Interviewer: The target is a CdiI immunity protein domain-containing protein from Burkholderiales, possibly just one domain of it. The site is mostly helical, with a few loop residues.

Its sequence is: MAHNNYLSGEMMYEYVSHVLANYFSINSELSEEEAIADLRKHFFVNAILKKEIYSDLRQALNDDSFSWKDALQRYDVFHFENENEARSYVVKTIWEPLFGE

The starting minibinder, our current lead, is: MNLTPEEIEAKLEELWPEFEEAVRRRDASSDGEEAAYYHQEALDALRLIGPLLAEQRRQKREAARRQ

Backbone model:
């Protein structure tokens, strides 16, 4: 109910798109460390944003039809040769620093 | 496009509560069409917030170079 996606595979997770476009894109001109720090700052002042990003990111990481390689390329984050590398990058660089133990 | 730092901050201070309220209304909705409406309202607010954050960062970097 809360997440009624328009399905083309590239557009299903709007909060993931927000994170990539506005924090990790080369156009943001932030290092990876700076992007995480900015996200943590925004999560601290906006718990609802944190919850929405958590939900989309967790779903996208568990969605075999979602292409991390395509998403990272679309938002000019990084180019990877294969899906496993792209997903692993997101897990290590985005998911674990924000939501990992 | 060329907002002052104060104007950017004022817009962000307006938009973050709009985003939060839309999400709260989505979650409180008992009707699927109403929930979808507020879900889109939240996303629309977030789409305005993103570019403002980018411009704020650009201005902060520029100010740091000038001291």
């Amino acid at each position: 109910m809360a997440h009624n996606n328009y399905l083309s595979g590239e557009m299903m997770y709007e909060y993931v798109s927000h994170v990539l476009a506005n924090y990790f894109s080369i156009n943001s001109e932030l290092s990876e460390e700076e992007a995480i720090a900015d996200l943590r700052k925004h999560f601290f002042v906006n718990a609802i944003l944190k919850k929405e990003i958590y939900s989309d990111l967790r779903q996208a990481l568990n969605d075999d039809s979602f292409s991390w390689k395509d998403a990272l390329q679309r938002y000019d984050v990084f180019h990877f040769e294969n899906e496993n590398e792209a997903r692993s990058y997101v897990v290590k660089t985005i998911w674990e620093p924000l939501f990992g133990e | 496009m060329n907002l002052t730092p104060e104007e950017i901050e004022a817009k962000l201070e307006e938009l973050w509560p709009e985003f939060e309220e839309a999400v709260r209304r989505r979650d409180a909705s008992s009707d699927g069409e109403e929930a979808a409406y507020y879900h889109q309202e939240a996303l629309d607010a977030l789409r305005l917030i993103g570019p403002l954050l980018a411009e704020q960062r650009r201005q902060k970097r520029e100010a740091a170079r000038r001291q």

How should we read the results?

Designer: However plausible, all the structures and binding effects are computed, not measured.

Interviewer: Binder L46, in helix 2, rests against target Y15 and H18. Is binding impaired by L46I?

Designer: No, it's predicted to be preserved. Isoleucine keeps both contacts, probably because it is similarly sized and hydrophobic. The current lead stays, since only improvements carry forward.

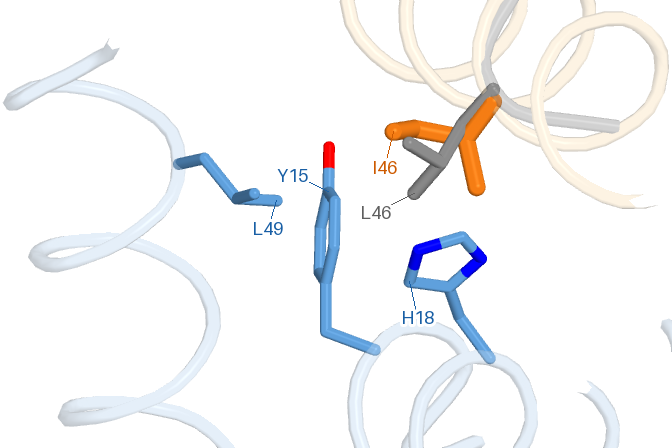
L46I beside target Y15, H18 and L49, with the old side chain gray, the new one orange and target residues blue. Each close-up shows one of several predicted models, with close polar atoms joined by dashes; the discussion ignores those that don't recur across predictions.

Interviewer: Binder R26, in helix 1, forms a salt bridge with target E52. Is R26N/L46I, which repeats the isoleucine change, a downgrade?

Designer: Yes, a predicted downgrade. N26 loses the bridge and only grazes target H3, while I46 touches target Y15, H18 and L49. Since L46I alone is neutral, the lost charge pair is the likely cause.

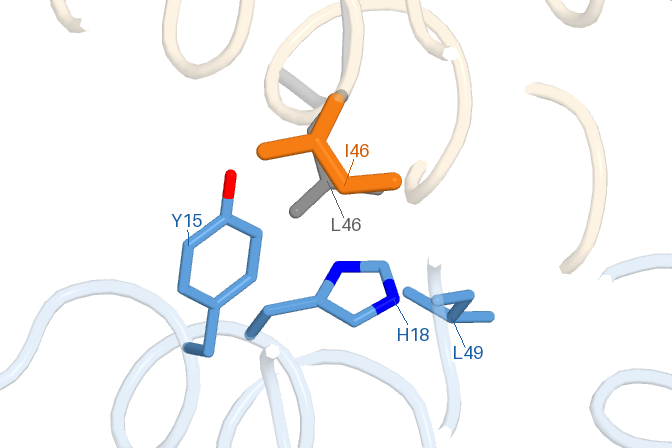
L46I with target Y15, H18 and L49.

Interviewer: In binder helix 2, L43 touches target E14 and Y15, and L53 touches target H42. Would the L43N/L53I mutant lose grip?

Designer: Yes, its modelled grip loosens. I53 keeps H42, but N43 retains only E14, with binder H39 now meeting Y15. Losing hydrophobic cover on that ring may hurt, though neither change is isolated.

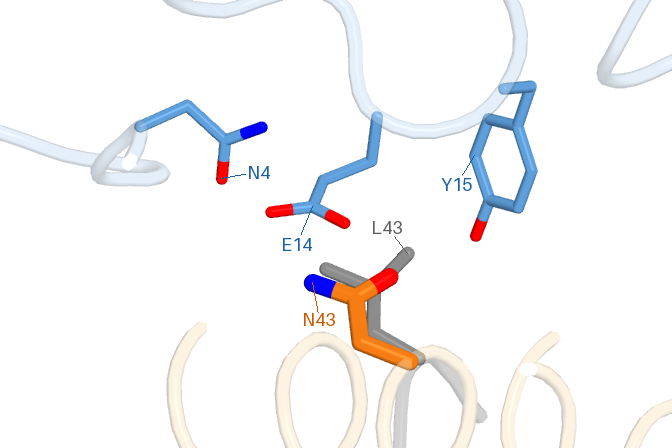
L43N with target N4, E14 and Y15.

Interviewer: Binder V23, in helix 1, contacts target I48. Binder R57, in helix 2, hydrogen-bonds to the target's N22 backbone, touches its L30 and pairs with its D38. How would you categorise V23A/R57I?

Designer: Strongly affinity-reducing, by prediction. No reliable bound arrangement emerges. Shrinking a hydrophobic contact and removing a polar anchor could both contribute.

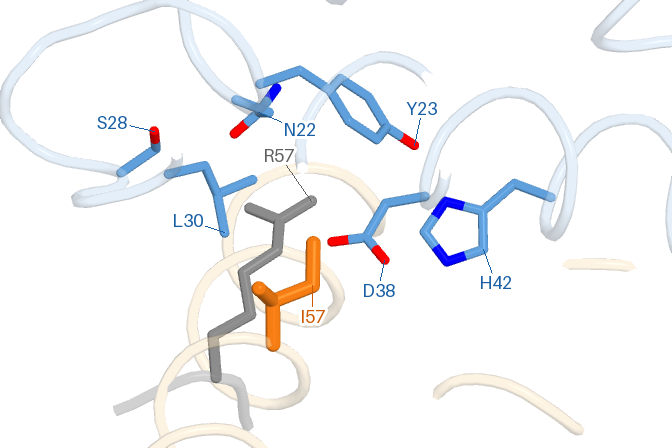
R57I with target N22, L30, D38 and their neighbours.

Interviewer: Assume L53Y is introduced, where the binder's leucine meets target H42. Is binding predicted to drop?

Designer: No, it's predicted to rise, and this mutant becomes the current lead. Y53 still meets H42, and binder L46 gains target L49. A broad aromatic ring may fit against histidine better than leucine does.

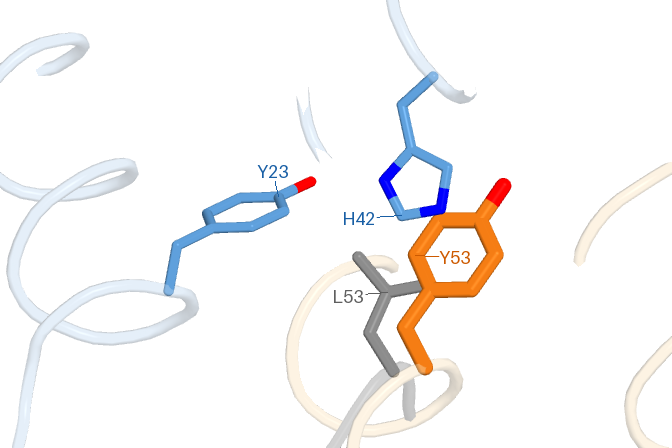
L53Y with target Y23 and H42.

Interviewer: R26W replaces the binder arginine paired with target E52. Does it impair binding?

Designer: Yes, predicted binding is severely impaired. Tryptophan lies against target H3 and Y15, but those contacts apparently cannot replace the salt bridge.

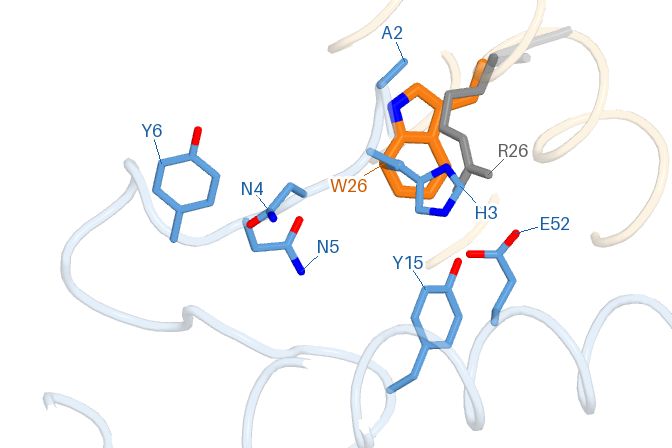
R26W with target H3, Y15, E52 and their neighbours.

Interviewer: Binder V23 now touches target I48 and E52, and Y53 touches target H42. Should V23P/Y53F count as a downgrade from the current lead?

Designer: Yes, a computed downgrade. P23 keeps only I48, F53 touches target Y23 and H42, and binder W16 gains target V45. Proline may strain helix 1, or the tyrosine hydroxyl may matter; this pair cannot separate the two.

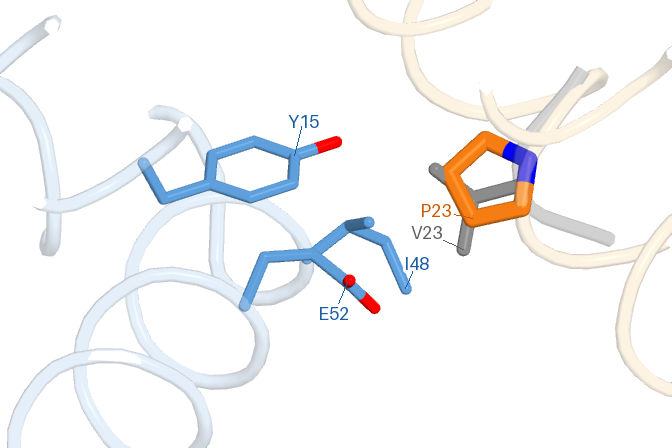
V23P with target Y15, I48 and E52.

Interviewer: Binder E20, in helix 1, sits against target N46 and I48 and hydrogen-bonds to that asparagine. Would E20M loosen the grip?

Designer: Yes, it's expected to loosen. Methionine touches both residues without the hydrogen bond, and binder V23 loses target E52. This spot seems to prefer glutamate's polarity or charge.

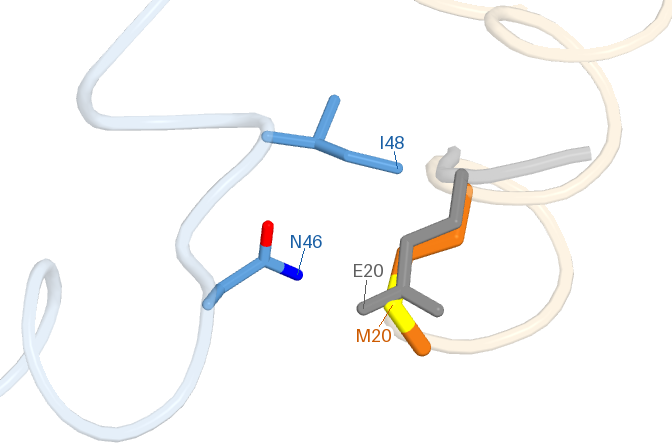
E20M with target N46 and I48.

Interviewer: In binder helix 1, F19 nestles among target Y15, N46, I48 and L49, while D27 lies near target E52, another negative charge. Is F19L/D27Y affinity-enhancing, reducing or neutral?

Designer: Sharply reducing, as modelled. L19 only brushes Y15 and N46, and binder L46 loses L49. Y27 touches and hydrogen-bonds to E52, and binder R47 gains a bridge to target E14. I suspect the lost aromatic packing outweighs those gains, but the changes come together.

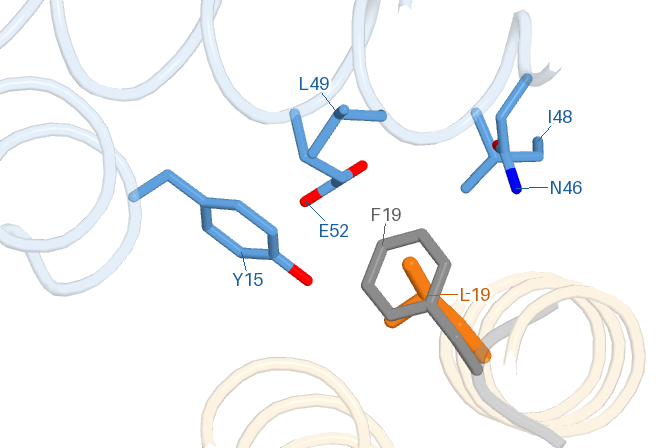
F19L with target Y15, N46, I48, L49 and E52.

Interviewer: Suppose D27V/L46W replaces that same aspartate and the binder leucine touching target Y15, H18 and L49. Does predicted binding fall?

Designer: Yes, it's predicted to fall steeply. V27 has no stable contact. W46 adds target V19 and I53, and binder R47 and R61 gain contacts too, so the contacts don't explain the loss. Tryptophan may simply be too bulky here.

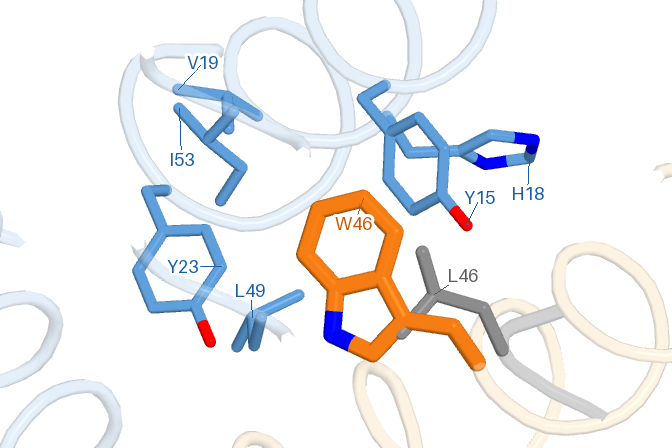
L46W with target Y15, H18, V19, Y23, L49 and I53.

Interviewer: Binder E20 hydrogen-bonds to target N46, and R26 pairs with target E52. Is binding impaired by E20Y/R26F?

Designer: Yes, greatly, in the prediction, and the binder has no dependable placement. Trading two charged partners for aromatic rings plausibly removes interactions that position helix 1.

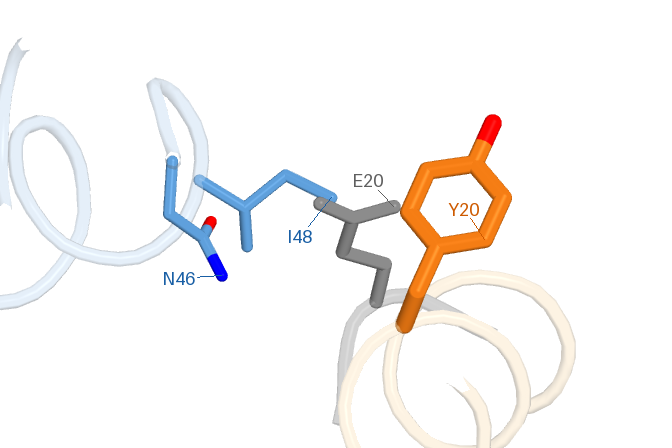
E20Y with target N46 and I48.

Interviewer: Binder L43 leans on target E14 and Y15. Should we consider L43K a downgrade?

Designer: Yes, a large predicted downgrade, with no trustworthy bound structure. Although lysine could in principle pair with E14, this position probably needs a hydrophobic side chain against Y15, which also fits the asparagine mutant.

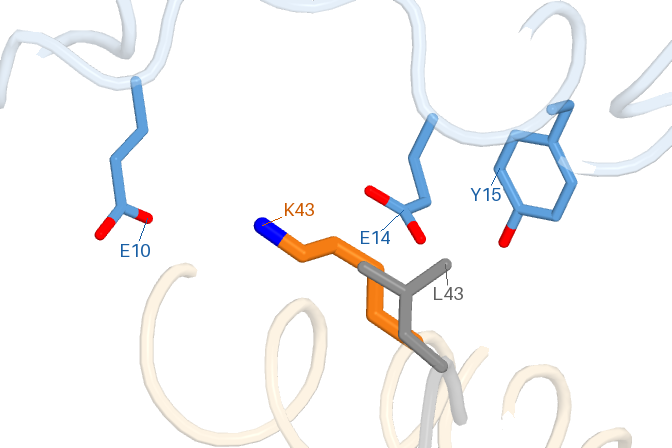
L43K with target E10, E14 and Y15.

Interviewer: Binder E20 contacts target N46 and I48, while A36, in binder helix 2, skims target Y6. Would E20K/A36T lose grip?

Designer: Yes, its computed grip is far looser. K20 keeps both neighbours but not the hydrogen bond, and T36 still skims Y6. Binder V23 loses target E52, while binder R47 gains a bridge to target E14. Charge reversal is the likelier cause, though it isn't isolated.

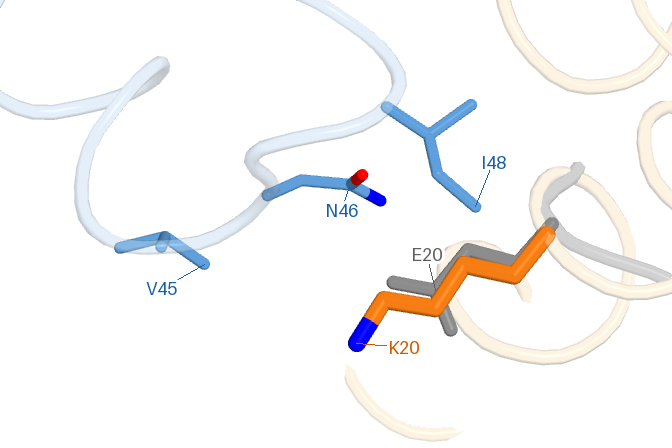
E20K with target V45, N46 and I48.

Interviewer: How would you categorise Y53V, which replaces the binder ring against target H42?

Designer: Affinity-reducing, by prediction. Valine still reaches H42, but binder F19 loses target N46 and binder L46 loses target L49, even as binder R47 bridges to target E14. A short, branched side chain may seat the binder less well.

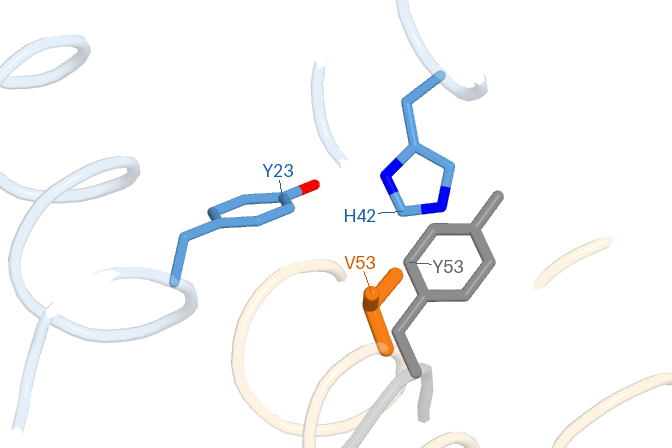
Y53V with target Y23 and H42.

Interviewer: In binder helix 1, W16 touches target N46 and L49, and R26 pairs with target E52. With W16Y/R26K, is binding predicted to drop?

Designer: No, it's predicted to rise, and both changes join the current lead. Y16 shifts to target V45 and K26 keeps the bridge. Binder R24 gains target I48, while binder E20 loses its hydrogen bond to N46, so that bond appears dispensable. The smaller ring may help the helix settle, but neither change earns the credit alone.

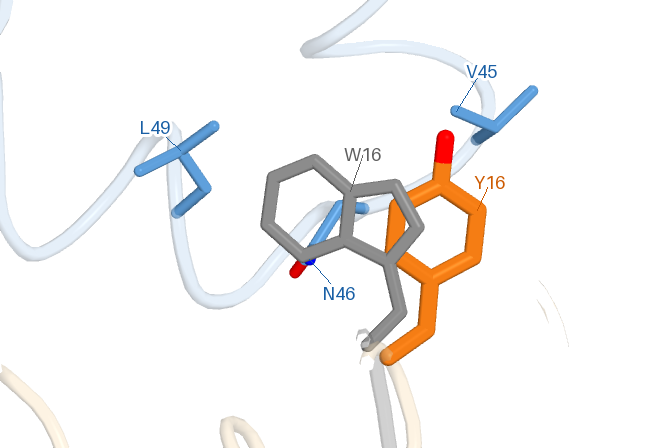
W16Y with target V45, N46 and L49.

Interviewer: In the current lead's helix 2, R47 has no lasting target contact and P51 just grazes target N22. Does R47K/P51E impair binding?

Designer: Not at all; predicted binding is enhanced, making this the current lead. Neither new residue holds a steady contact, so the interface doesn't explain it. Replacing a proline might stabilise the helix.

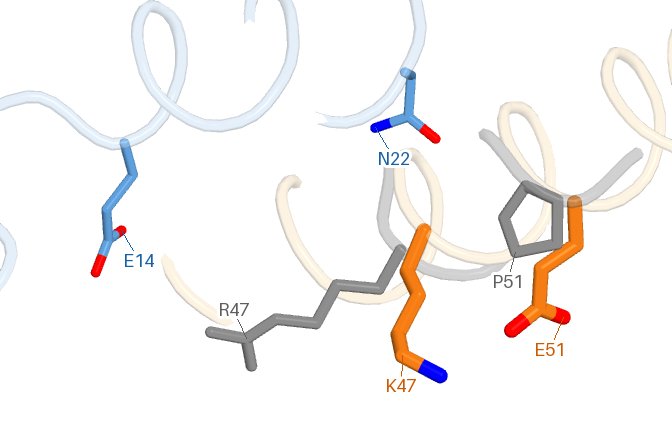
R47K/P51E with target E14 and N22.

Interviewer: Binder S30, in a loop, has no regular target partner. Binder R57 engages the target's N22 backbone, Y23, L30 and D38. Is S30E/R57D a step down?

Designer: Yes, a predicted step down. E30 also lacks a partner, while D57 gives up arginine's interactions and puts a negative charge near D38. That loss and repulsion are the probable cause, though E30 could contribute.

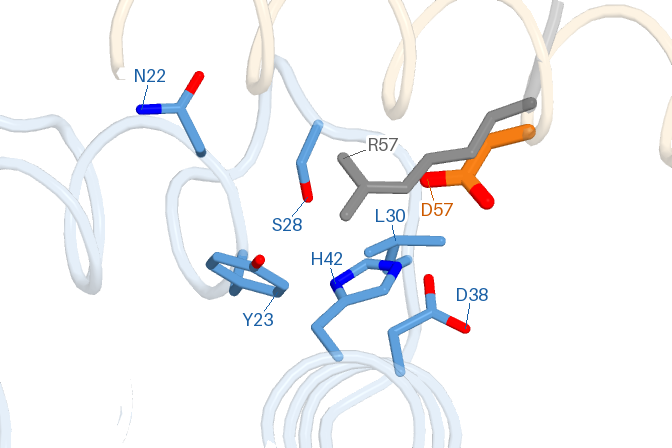
R57D with target N22, Y23, L30, D38 and their neighbours.

Interviewer: Binder F19 still sits among target Y15, N46, I48 and L49. Would the F19W mutant lose grip?

Designer: Yes, its modelled grip loosens greatly. Tryptophan keeps those neighbours, hydrogen-bonds to Y15 and reaches target E52. But binder K26 loses its bridge to E52, binder H39 its hydrogen bond to target E14, and binder L43 its contact with Y15. The larger ring seems to displace the surrounding interactions.

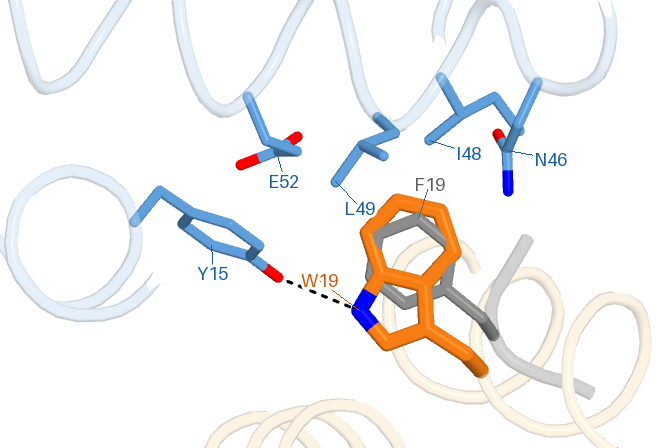
F19W with target Y15, N46, I48, L49 and E52.

Interviewer: Which design is best overall?

Designer: The one carrying W16Y/R26K/R47K/P51E/L53Y. It is predicted to bind far better than the start, with a confidently modelled interface.

Its sequence is: MNLTPEEIEAKLEELYPEFEEAVRRKDASSDGEEAAYYHQEALDALKLIGELYAEQRRQKREAARRQ

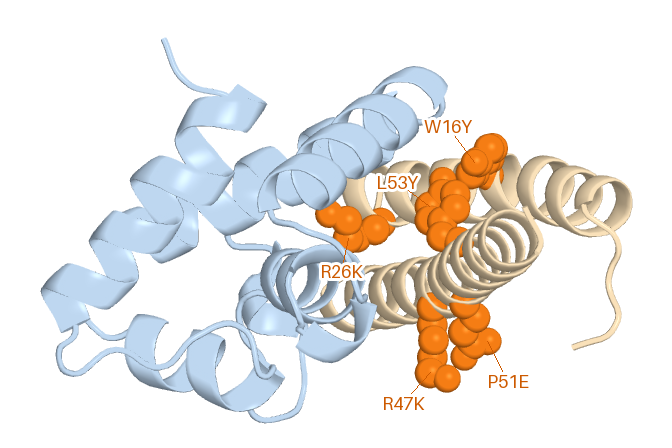
The final complex, with the target pale blue, the binder pale orange and side chains that differ from the start as orange spheres.

Interviewer: So what does this target want from a binder?

Designer: The predictions favor a closely fitted hydrophobic centre over target Y15, I48 and L49. The binder supplies phenylalanine at 19, valine at 23, leucine at 43, and leucine or isoleucine at 46. On either side, binder Y53 meets target H42 and binder Y16 meets target V45.

Around that centre, they favor positive binder residues facing target acids: K26 with E52, R57 with D38 and R61 with E29. Glutamate remains preferred at binder position 20, beside target I48, and binder H39 hydrogen-bonds to target E14.

They argue against removing the charges at binder positions 20, 26 and 57, putting polar residues at 43, shrinking 53 to valine, or enlarging 19. Paired changes also cast doubt on leucine at 19, proline at 23 and tryptophan at 46. Avoid adding bulk merely to gain contacts, since fit appears to matter more.